Side-chain replacements in a minibinder against a single-stranded DNA-binding protein

The target, a single-stranded DNA-binding protein from Clostridiaceae: MNKVLLIGRIVKTPELRHTTEKNIPYLKFILAVDREFKNINKDKETDFIQIALWGRIAESLVEHLEKGRLINVIGRLKVGSYEIQEGERKYYAEIIAEQINFLDFKKEEKTN

The starting binder, 64 residues in three helices: DSHMTKEEIAEAMAPIFAETYRDMGQLEELSDEELFEYAKNRALQLMEDNANMFDIMLDEALNQ

In silico complex, binder last:
Amino acid sequence: MNKVLLIGRIVKTPELRHTTEKNIPYLKFILAVDREFKNINKDKETDFIQIALWGRIAESLVEHLEKGRLINVIGRLKVGSYEIQEGERKYYAEIIAEQINFLDFKKEEKTN
Amino acid sequence: DSHMTKEEIAEAMAPIFAETYRDMGQLEELSDEELFEYAKNRALQLMEDNANMFDIMLDEALNQ
């Protein structure tokens, strides 16, 4: 089983994009996640986590995924690595979102 | 061809991360200059620790 549960705020409003060959819709953004408890050695710590949405869910949600919104993300962890030159590897991790719940009220429906 | 270094990307992302810290009520003791530098260093660390962060931040920084 590979399941991740996050609560955090959207760092920057994402844009809907499409893959070049299959025209699959997607979007990616950074989620700022506060730690539930403070580390004694640090004030509040924040994790910045890359979230990806693919397909229909990306199309349905893009207009609601605004900077500063508080969301719950349910998804899976995707990890990997690749070699960029001899003896050097780069690592990556992202959350593939399967469900997003909005936990705050949209500030206002209009104006501004 | 226009390419951005990690330093240039982090400088572009620093105000966005700094605003996020302000919105979350964190690091309130830091001045605007100190918060900018903190946010810039955080962006650099994120790109070093996760290659996908480089790609998303580069894309966001090139967003005219």

The site lay mostly on the target's strands, where Val11, Ile30 and Phe48 offered nonpolar surface, with Asp34, Tyr92 and several lysines also meeting the binder. All structures and binding outcomes here were computed, and none was measured. Each candidate was made from the best design so far, the incumbent, and compared with it. Residues belong to the binder unless marked as the target's.

1. Glutamine in place of Glu29, with arginine in place of Asp59, gave predicted binding indistinguishable from the incumbent's. The loop replacement removed a like charge near target Asp43, while the helix 3 replacement turned a salt bridge with target Arg17 into a meeting of positive charges. Asn63 also gained a hydrogen bond to target Glu15. These effects may have cancelled, and the starting design stayed.

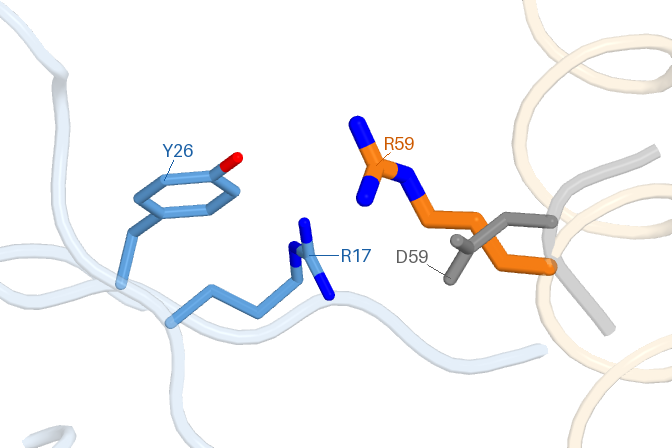
Arginine in place of Asp59 near target Arg17 and Tyr26, with the old side chain gray, the new one orange and target residues blue. Here and below, any dashes link polar atoms that lie close in one sampled model; the text follows the consensus of the predictions, so the two can differ.

2. The candidate with arginine in place of Gln26 and glutamine in place of Asn63 was predicted to gain affinity. In the loop, Gln26 had hydrogen-bonded to target Asp34 and Thr46; arginine instead lay against Asp34 and formed a salt bridge. Position 63 went from grazing the target to no steady contact, and Glu60 gained a salt bridge with target Lys12. The new charge pairing seemed the likelier cause, though neither replacement was tested alone. This became the incumbent.

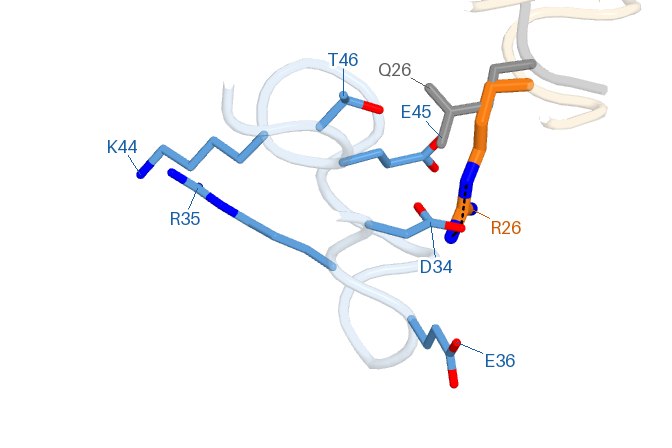
Arginine in place of Gln26, with target Asp34, Lys44 and Thr46.

3. In the model, lysine in place of Tyr21 left the binder far worse at binding. The helix 1 tyrosine had rested against target Phe48, and with lysine no reliable bound arrangement emerged. Presumably a flexible, charged chain was a poor substitute for a ring on that nonpolar surface.

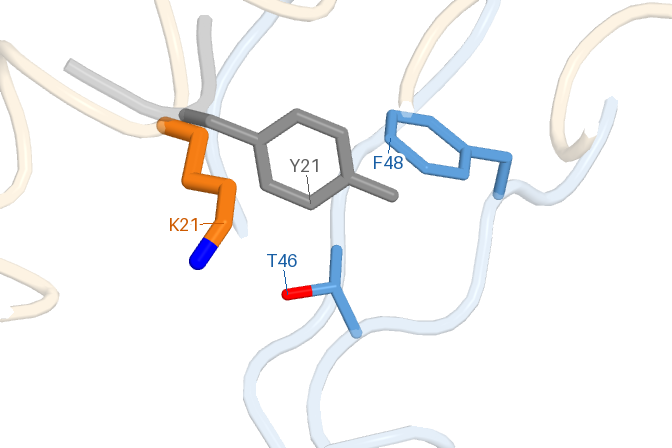
Lysine in place of Tyr21, laid onto the earlier design's pose, with target Thr46 and Phe48.

4. With methionine in place of Glu60, the computed binding was better. This helix 3 position gave up its salt bridge with target Lys12, but still lay along that lysine and now reached target Ile30. Extending the nonpolar contact apparently outweighed the charge pair. Gln63 also settled against target Glu15, while Asn52 lost a hydrogen bond to target Glu94. Met60 was carried forward.

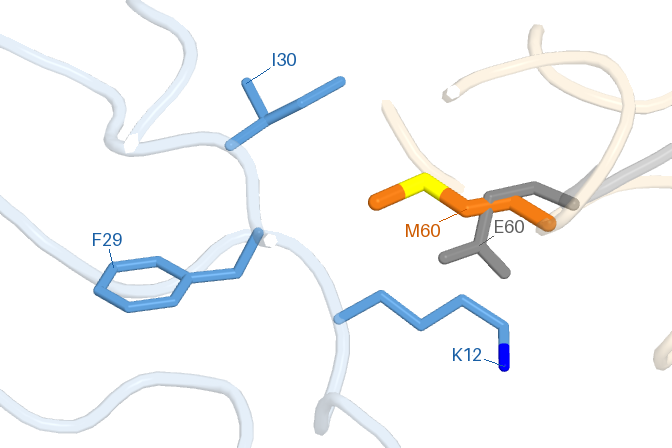
Methionine in place of Glu60, with target Lys12, Phe29 and Ile30.

5. Serine in place of Thr5, with leucine in place of Met57, came out weaker than the incumbent in the prediction. Position 5 had no steady target contact either way. Leu57 still touched target Ile30, but Met53, a turn away in helix 3, lost target Ile49 and Gln50. The branched leucine may have disturbed its neighbour's seating.

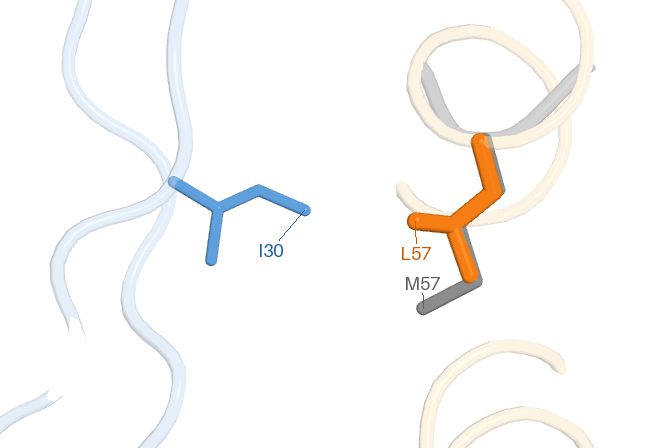
Leucine in place of Met57, with target Ile30.

6. The candidate with serine in place of Thr5 and leucine in place of Ile56 was expected to match the incumbent's affinity, and was not kept. In helix 3, leucine covered the same target residues as isoleucine: Lys28, Phe29, Ile30 and Gln50. Met53 lost target Ile49 but gained a backbone hydrogen bond to target Gln50. Since Ser5 was tolerated here, Leu57 was the likelier cause of the previous loss.

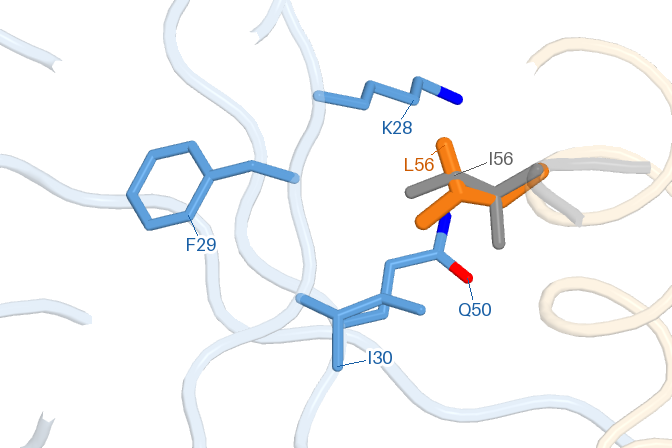
Leucine in place of Ile56, with target Lys28, Phe29, Ile30 and Gln50.

7. Glycine in place of Ile16, asparagine in place of Asp49 and leucine in place of Met60 appeared to leave modelled binding far worse. Ile16 had lain against target Lys12, whereas glycine only brushed target Val11. Position 49 had hardly touched the target, and Leu60 kept methionine's partners while adding target Pro14. Asn50 also lost its hold on target Tyr92 and Ala93. I would suspect the glycine, which removes packing and tends to destabilize helices, but it was not isolated.

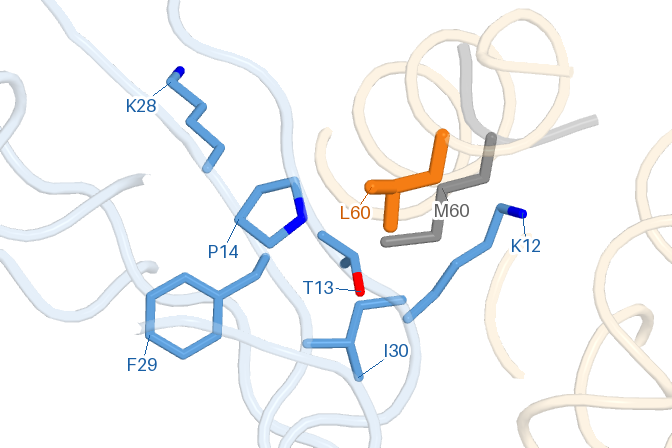
Leucine in place of Met60, with target Lys12, Pro14 and Ile30.

8. With proline in place of Met24, phenylalanine in place of Arg26 and methionine in place of Leu46, predicted binding was far worse. Met24 had covered target Ala32, Asp34 and Thr46, Arg26 had paired with that aspartate, and Leu46 had touched target Phe48. The candidate found no dependable placement. Proline could have distorted helix 1, and phenylalanine cannot form a salt bridge, so there was more than one plausible cause.

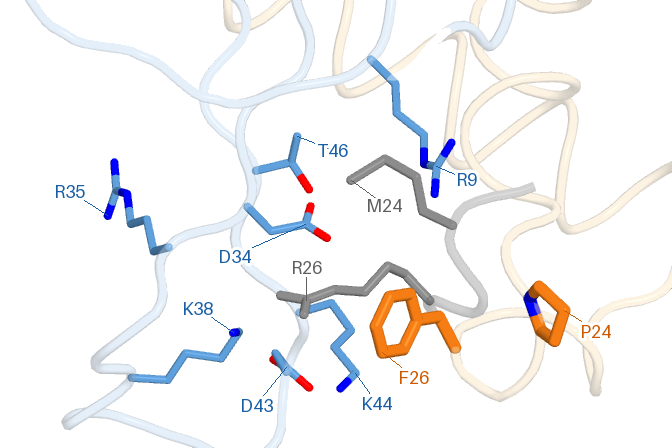
Phenylalanine in place of Arg26 and proline in place of Met24, with target Arg9, Asp34 and Thr46.

9. Leucine in place of Met4, with valine in place of Asp55, made no clear difference to the predicted affinity. Neither the loop position near the N-terminus nor the helix 3 position engaged the target steadily, before or after, and the incumbent stood.

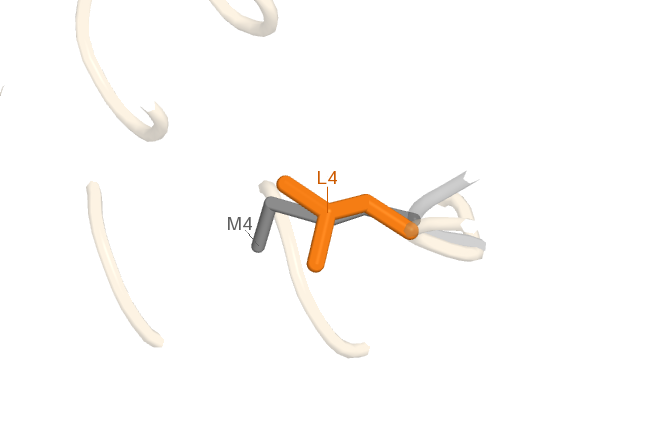
Leucine in place of Met4, with no target residue close enough to draw.

10. The candidate with tyrosine in place of Glu19, asparagine in place of Glu48 and valine in place of Asn50 was predicted to lose a great deal of affinity. Its position on the target became uncertain. Glu48 had made no steady contact, but Glu19 in helix 1 had formed a salt bridge with target Lys67, and Asn50 in the loop had touched target Tyr92 and hydrogen-bonded to the backbone of target Ala93. Tyrosine lacks the charge and valine the amide, so either could have mattered.

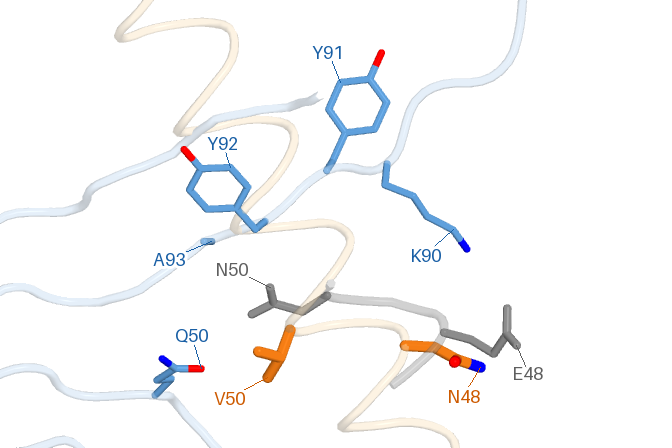
Valine in place of Asn50 and asparagine in place of Glu48, laid onto the earlier design's pose, with target Tyr91, Tyr92 and Ala93.

11. In the model, phenylalanine in place of Leu27 and leucine in place of Met57 left binding far worse. Leu27 had leaned on target Lys44, but the ring found no steady partner, and neighbouring Arg26 lost its packing against target Asp34. Leu57 again kept target Ile30 while Met53 lost target Ile49. The drop exceeded that in candidate 5, suggesting an added cost from the loop replacement.

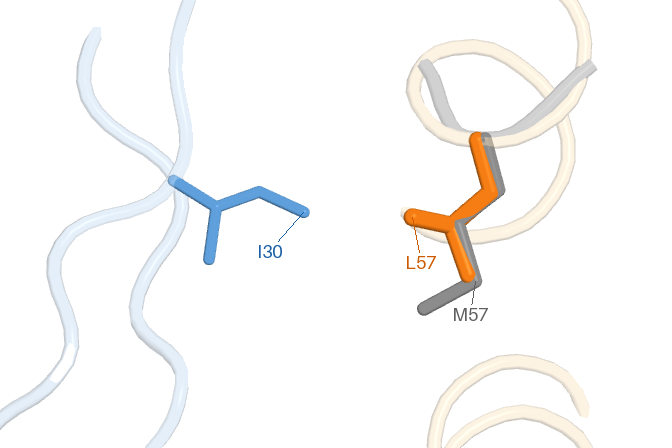
Leucine in place of Met57, beside target Ile30.

12. With glutamine in place of Met24 and methionine in place of Leu46, the computed binding was worse. Met46 in helix 2 still met target Phe48, but Gln24 left the patch formed by target Ala32, Asp34 and Thr46, and only grazed target Arg9. The amide probably suited that patch less well than methionine. New hydrogen bonds from Tyr21 and Tyr38 to target Glu45 did not make up the difference.

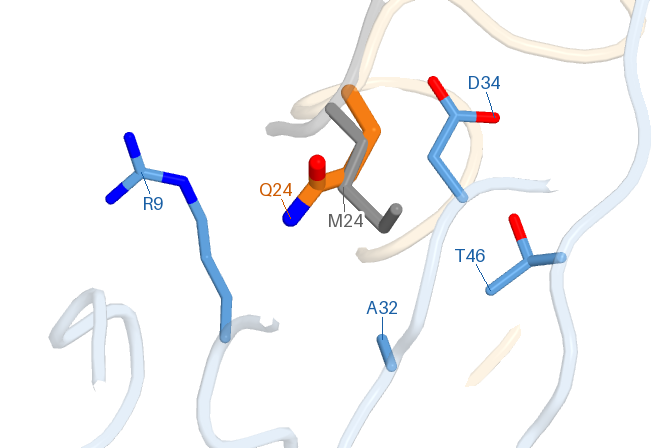
Glutamine in place of Met24, with target Arg9, Ala32, Asp34 and Thr46.

13. Phenylalanine in place of Met24, with methionine in place of Gln63, came out far weaker in the prediction. The ring kept target Ala32 and Asp34, exchanging Thr46 for Arg9, and Met63 touched target Lys12 as well as Glu15. These contacts did not explain so large a loss, though a rigid ring may have fitted less comfortably than methionine.

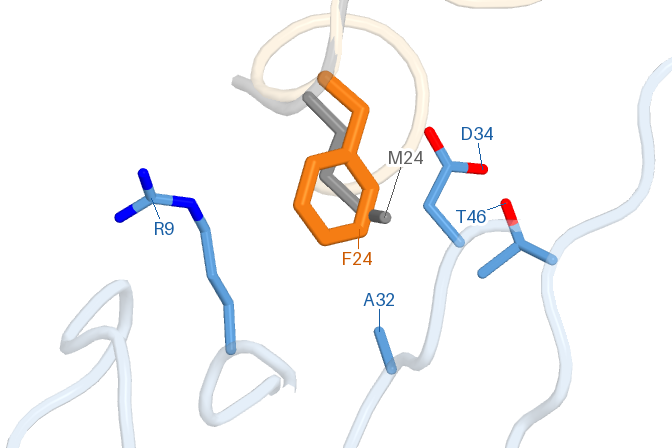
Phenylalanine in place of Met24, with target Arg9, Ala32, Asp34 and Thr46.

14. The candidate with aspartate in place of Glu7 was expected to retain the incumbent's affinity, and was not adopted. The replacement preserved the charge at a helix 1 position where neither side chain engaged the target.

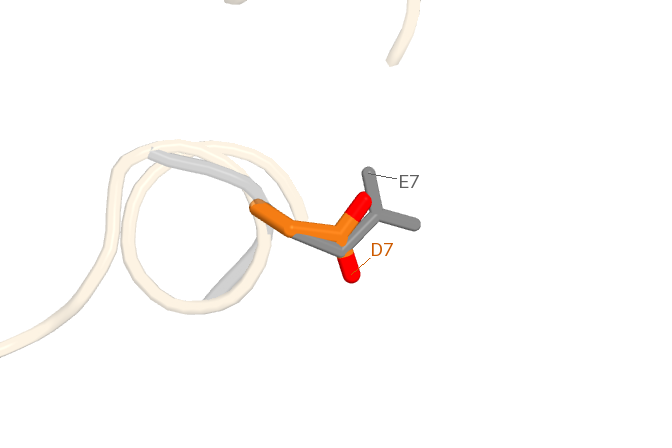
Aspartate in place of Glu7, with no target residue close enough to draw.

15. Alanine in place of Leu27 and lysine in place of Asn50 appeared to leave modelled binding far worse, with no convincing bound structure. Alanine is probably too short to reach target Lys44 as leucine had, and lysine is ill suited to copying asparagine's compact hydrogen bond to the backbone of target Ala93. Their shares of the loss could not be separated.

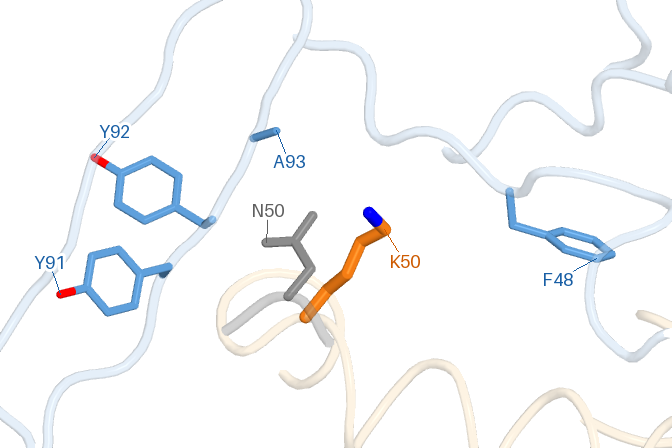
Lysine in place of Asn50, with target Phe48, Tyr91, Tyr92 and Ala93.

16. With glycine in place of Arg42, isoleucine in place of Met53 and glutamate in place of Ile56, predicted binding was far worse. Helix 2 lost the arginine's contact with target Phe48 and its hydrogen bond to the backbone of target Thr46. In helix 3, Ile53 retained only target Gln50 and Glu56 only target Lys28. Both had left target Ile30, as had Phe17, so thinning of the nonpolar centre was a plausible explanation.

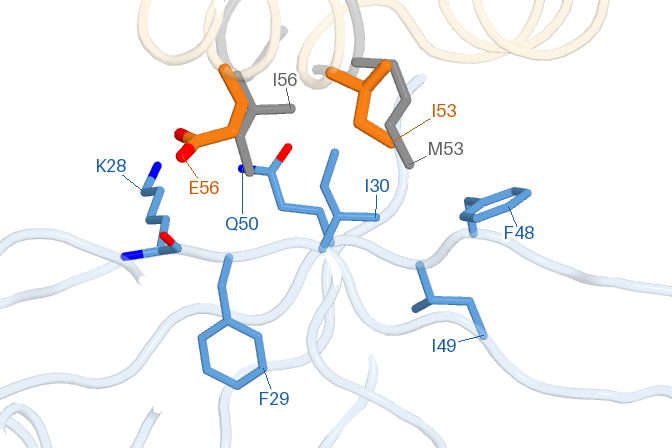
Glutamate in place of Ile56 and isoleucine in place of Met53, with target Lys28, Ile30, Phe48 and Gln50.

17. Leucine in place of Ile16, with phenylalanine in place of both Tyr21 and Tyr38, was computed to bind far more weakly. Leu16 kept target Lys12 and added target Lys67, Phe21 stayed on target Phe48, and position 38 in helix 2 remained out of steady contact. Arg26 lost its packing on target Asp34, but the contacts otherwise gave little explanation for the fall.

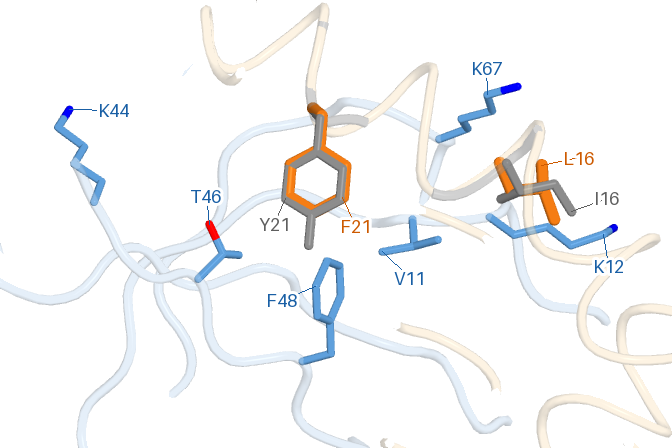
Leucine in place of Ile16 and phenylalanine in place of Tyr21, with target Lys12, Phe48 and Lys67.

18. The candidate with glutamine in place of Tyr38, alanine in place of Ile56 and asparagine in place of Gln64 was predicted to lose much affinity. Alanine only skimmed target Ile30 and Gln50, and Phe17 lost target Ile30 too, despite a new hydrogen bond from Asn64 to target Lys12. Lost bulk at position 56 was the obvious suspect, although Tyr38, still off the interface, might have supported the binder's own fold.

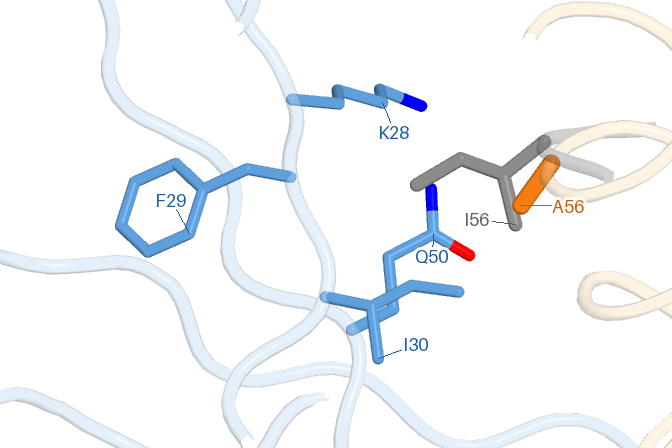
Alanine in place of Ile56, with target Lys28, Phe29, Ile30 and Gln50.

19. In the model, aspartate in place of Glu48, glycine in place of Asn52 and leucine in place of Ile56 left the binder better at binding. Position 48 stayed out of contact, Gly52 largely gave up target Tyr92, and Leu56 kept isoleucine's partners. Met53 gained a backbone hydrogen bond to target Gln50, and Met60 reached target Phe29. Leu56 had brought no gain in candidate 6, so the combination seemed to matter, perhaps with glycine letting helix 3 settle more closely. All three were kept.

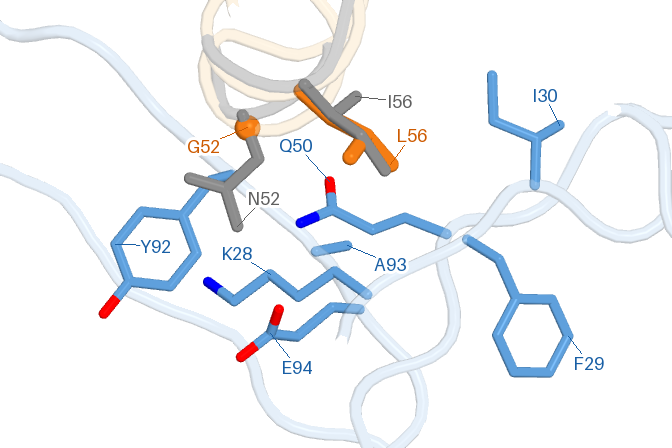
Leucine in place of Ile56 and glycine in place of Asn52, with target Ile30, Gln50 and Tyr92.

Candidate 19 was the best design overall, carrying Arg26, Asp48, Gly52, Leu56, Met60 and Gln63. It was predicted to bind far better than the start, with a confidently modelled interface.

Its sequence: DSHMTKEEIAEAMAPIFAETYRDMGRLEELSDEELFEYAKNRALQLMDDNAGMFDLMLDMALQQ

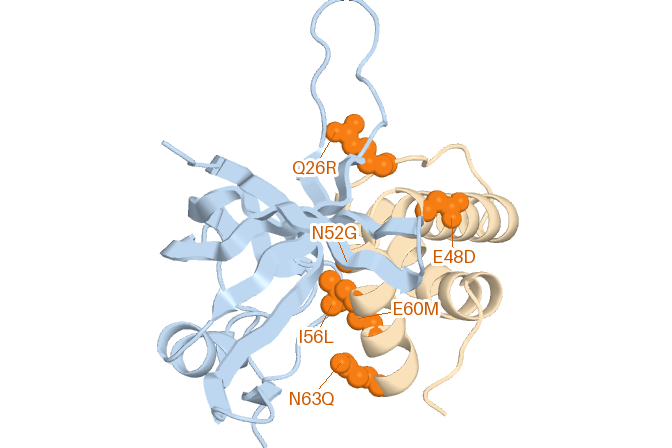
The final complex, with the target pale blue, the binder pale orange and side chains that differ from the start as orange spheres.

The predictions favored a well-filled nonpolar centre. Target Ile30 was covered by Phe17, Met53, Met57, leucine or isoleucine at 56, and methionine rather than glutamate at 60. Target Phe48 was met by Phe17, Tyr21, Arg42 and Leu46, while Ile16 lay against target Val11 and Lys12. Designs with methionine at 24 and 57 fared better than those with the alternatives tried.

Around that centre, the favored designs paired Arg26 with target Asp34 and Glu19 with target Lys67, rested Leu27 on target Lys44, and used Arg42 and Asn50 to hydrogen-bond to the target's backbone. The clearest thing to avoid was lysine at 21. On evidence from combined replacements, the predictions also disfavored a small or charged residue at 56, glycine at 16 or 42, and loss of Leu27, Tyr38 or Asn50.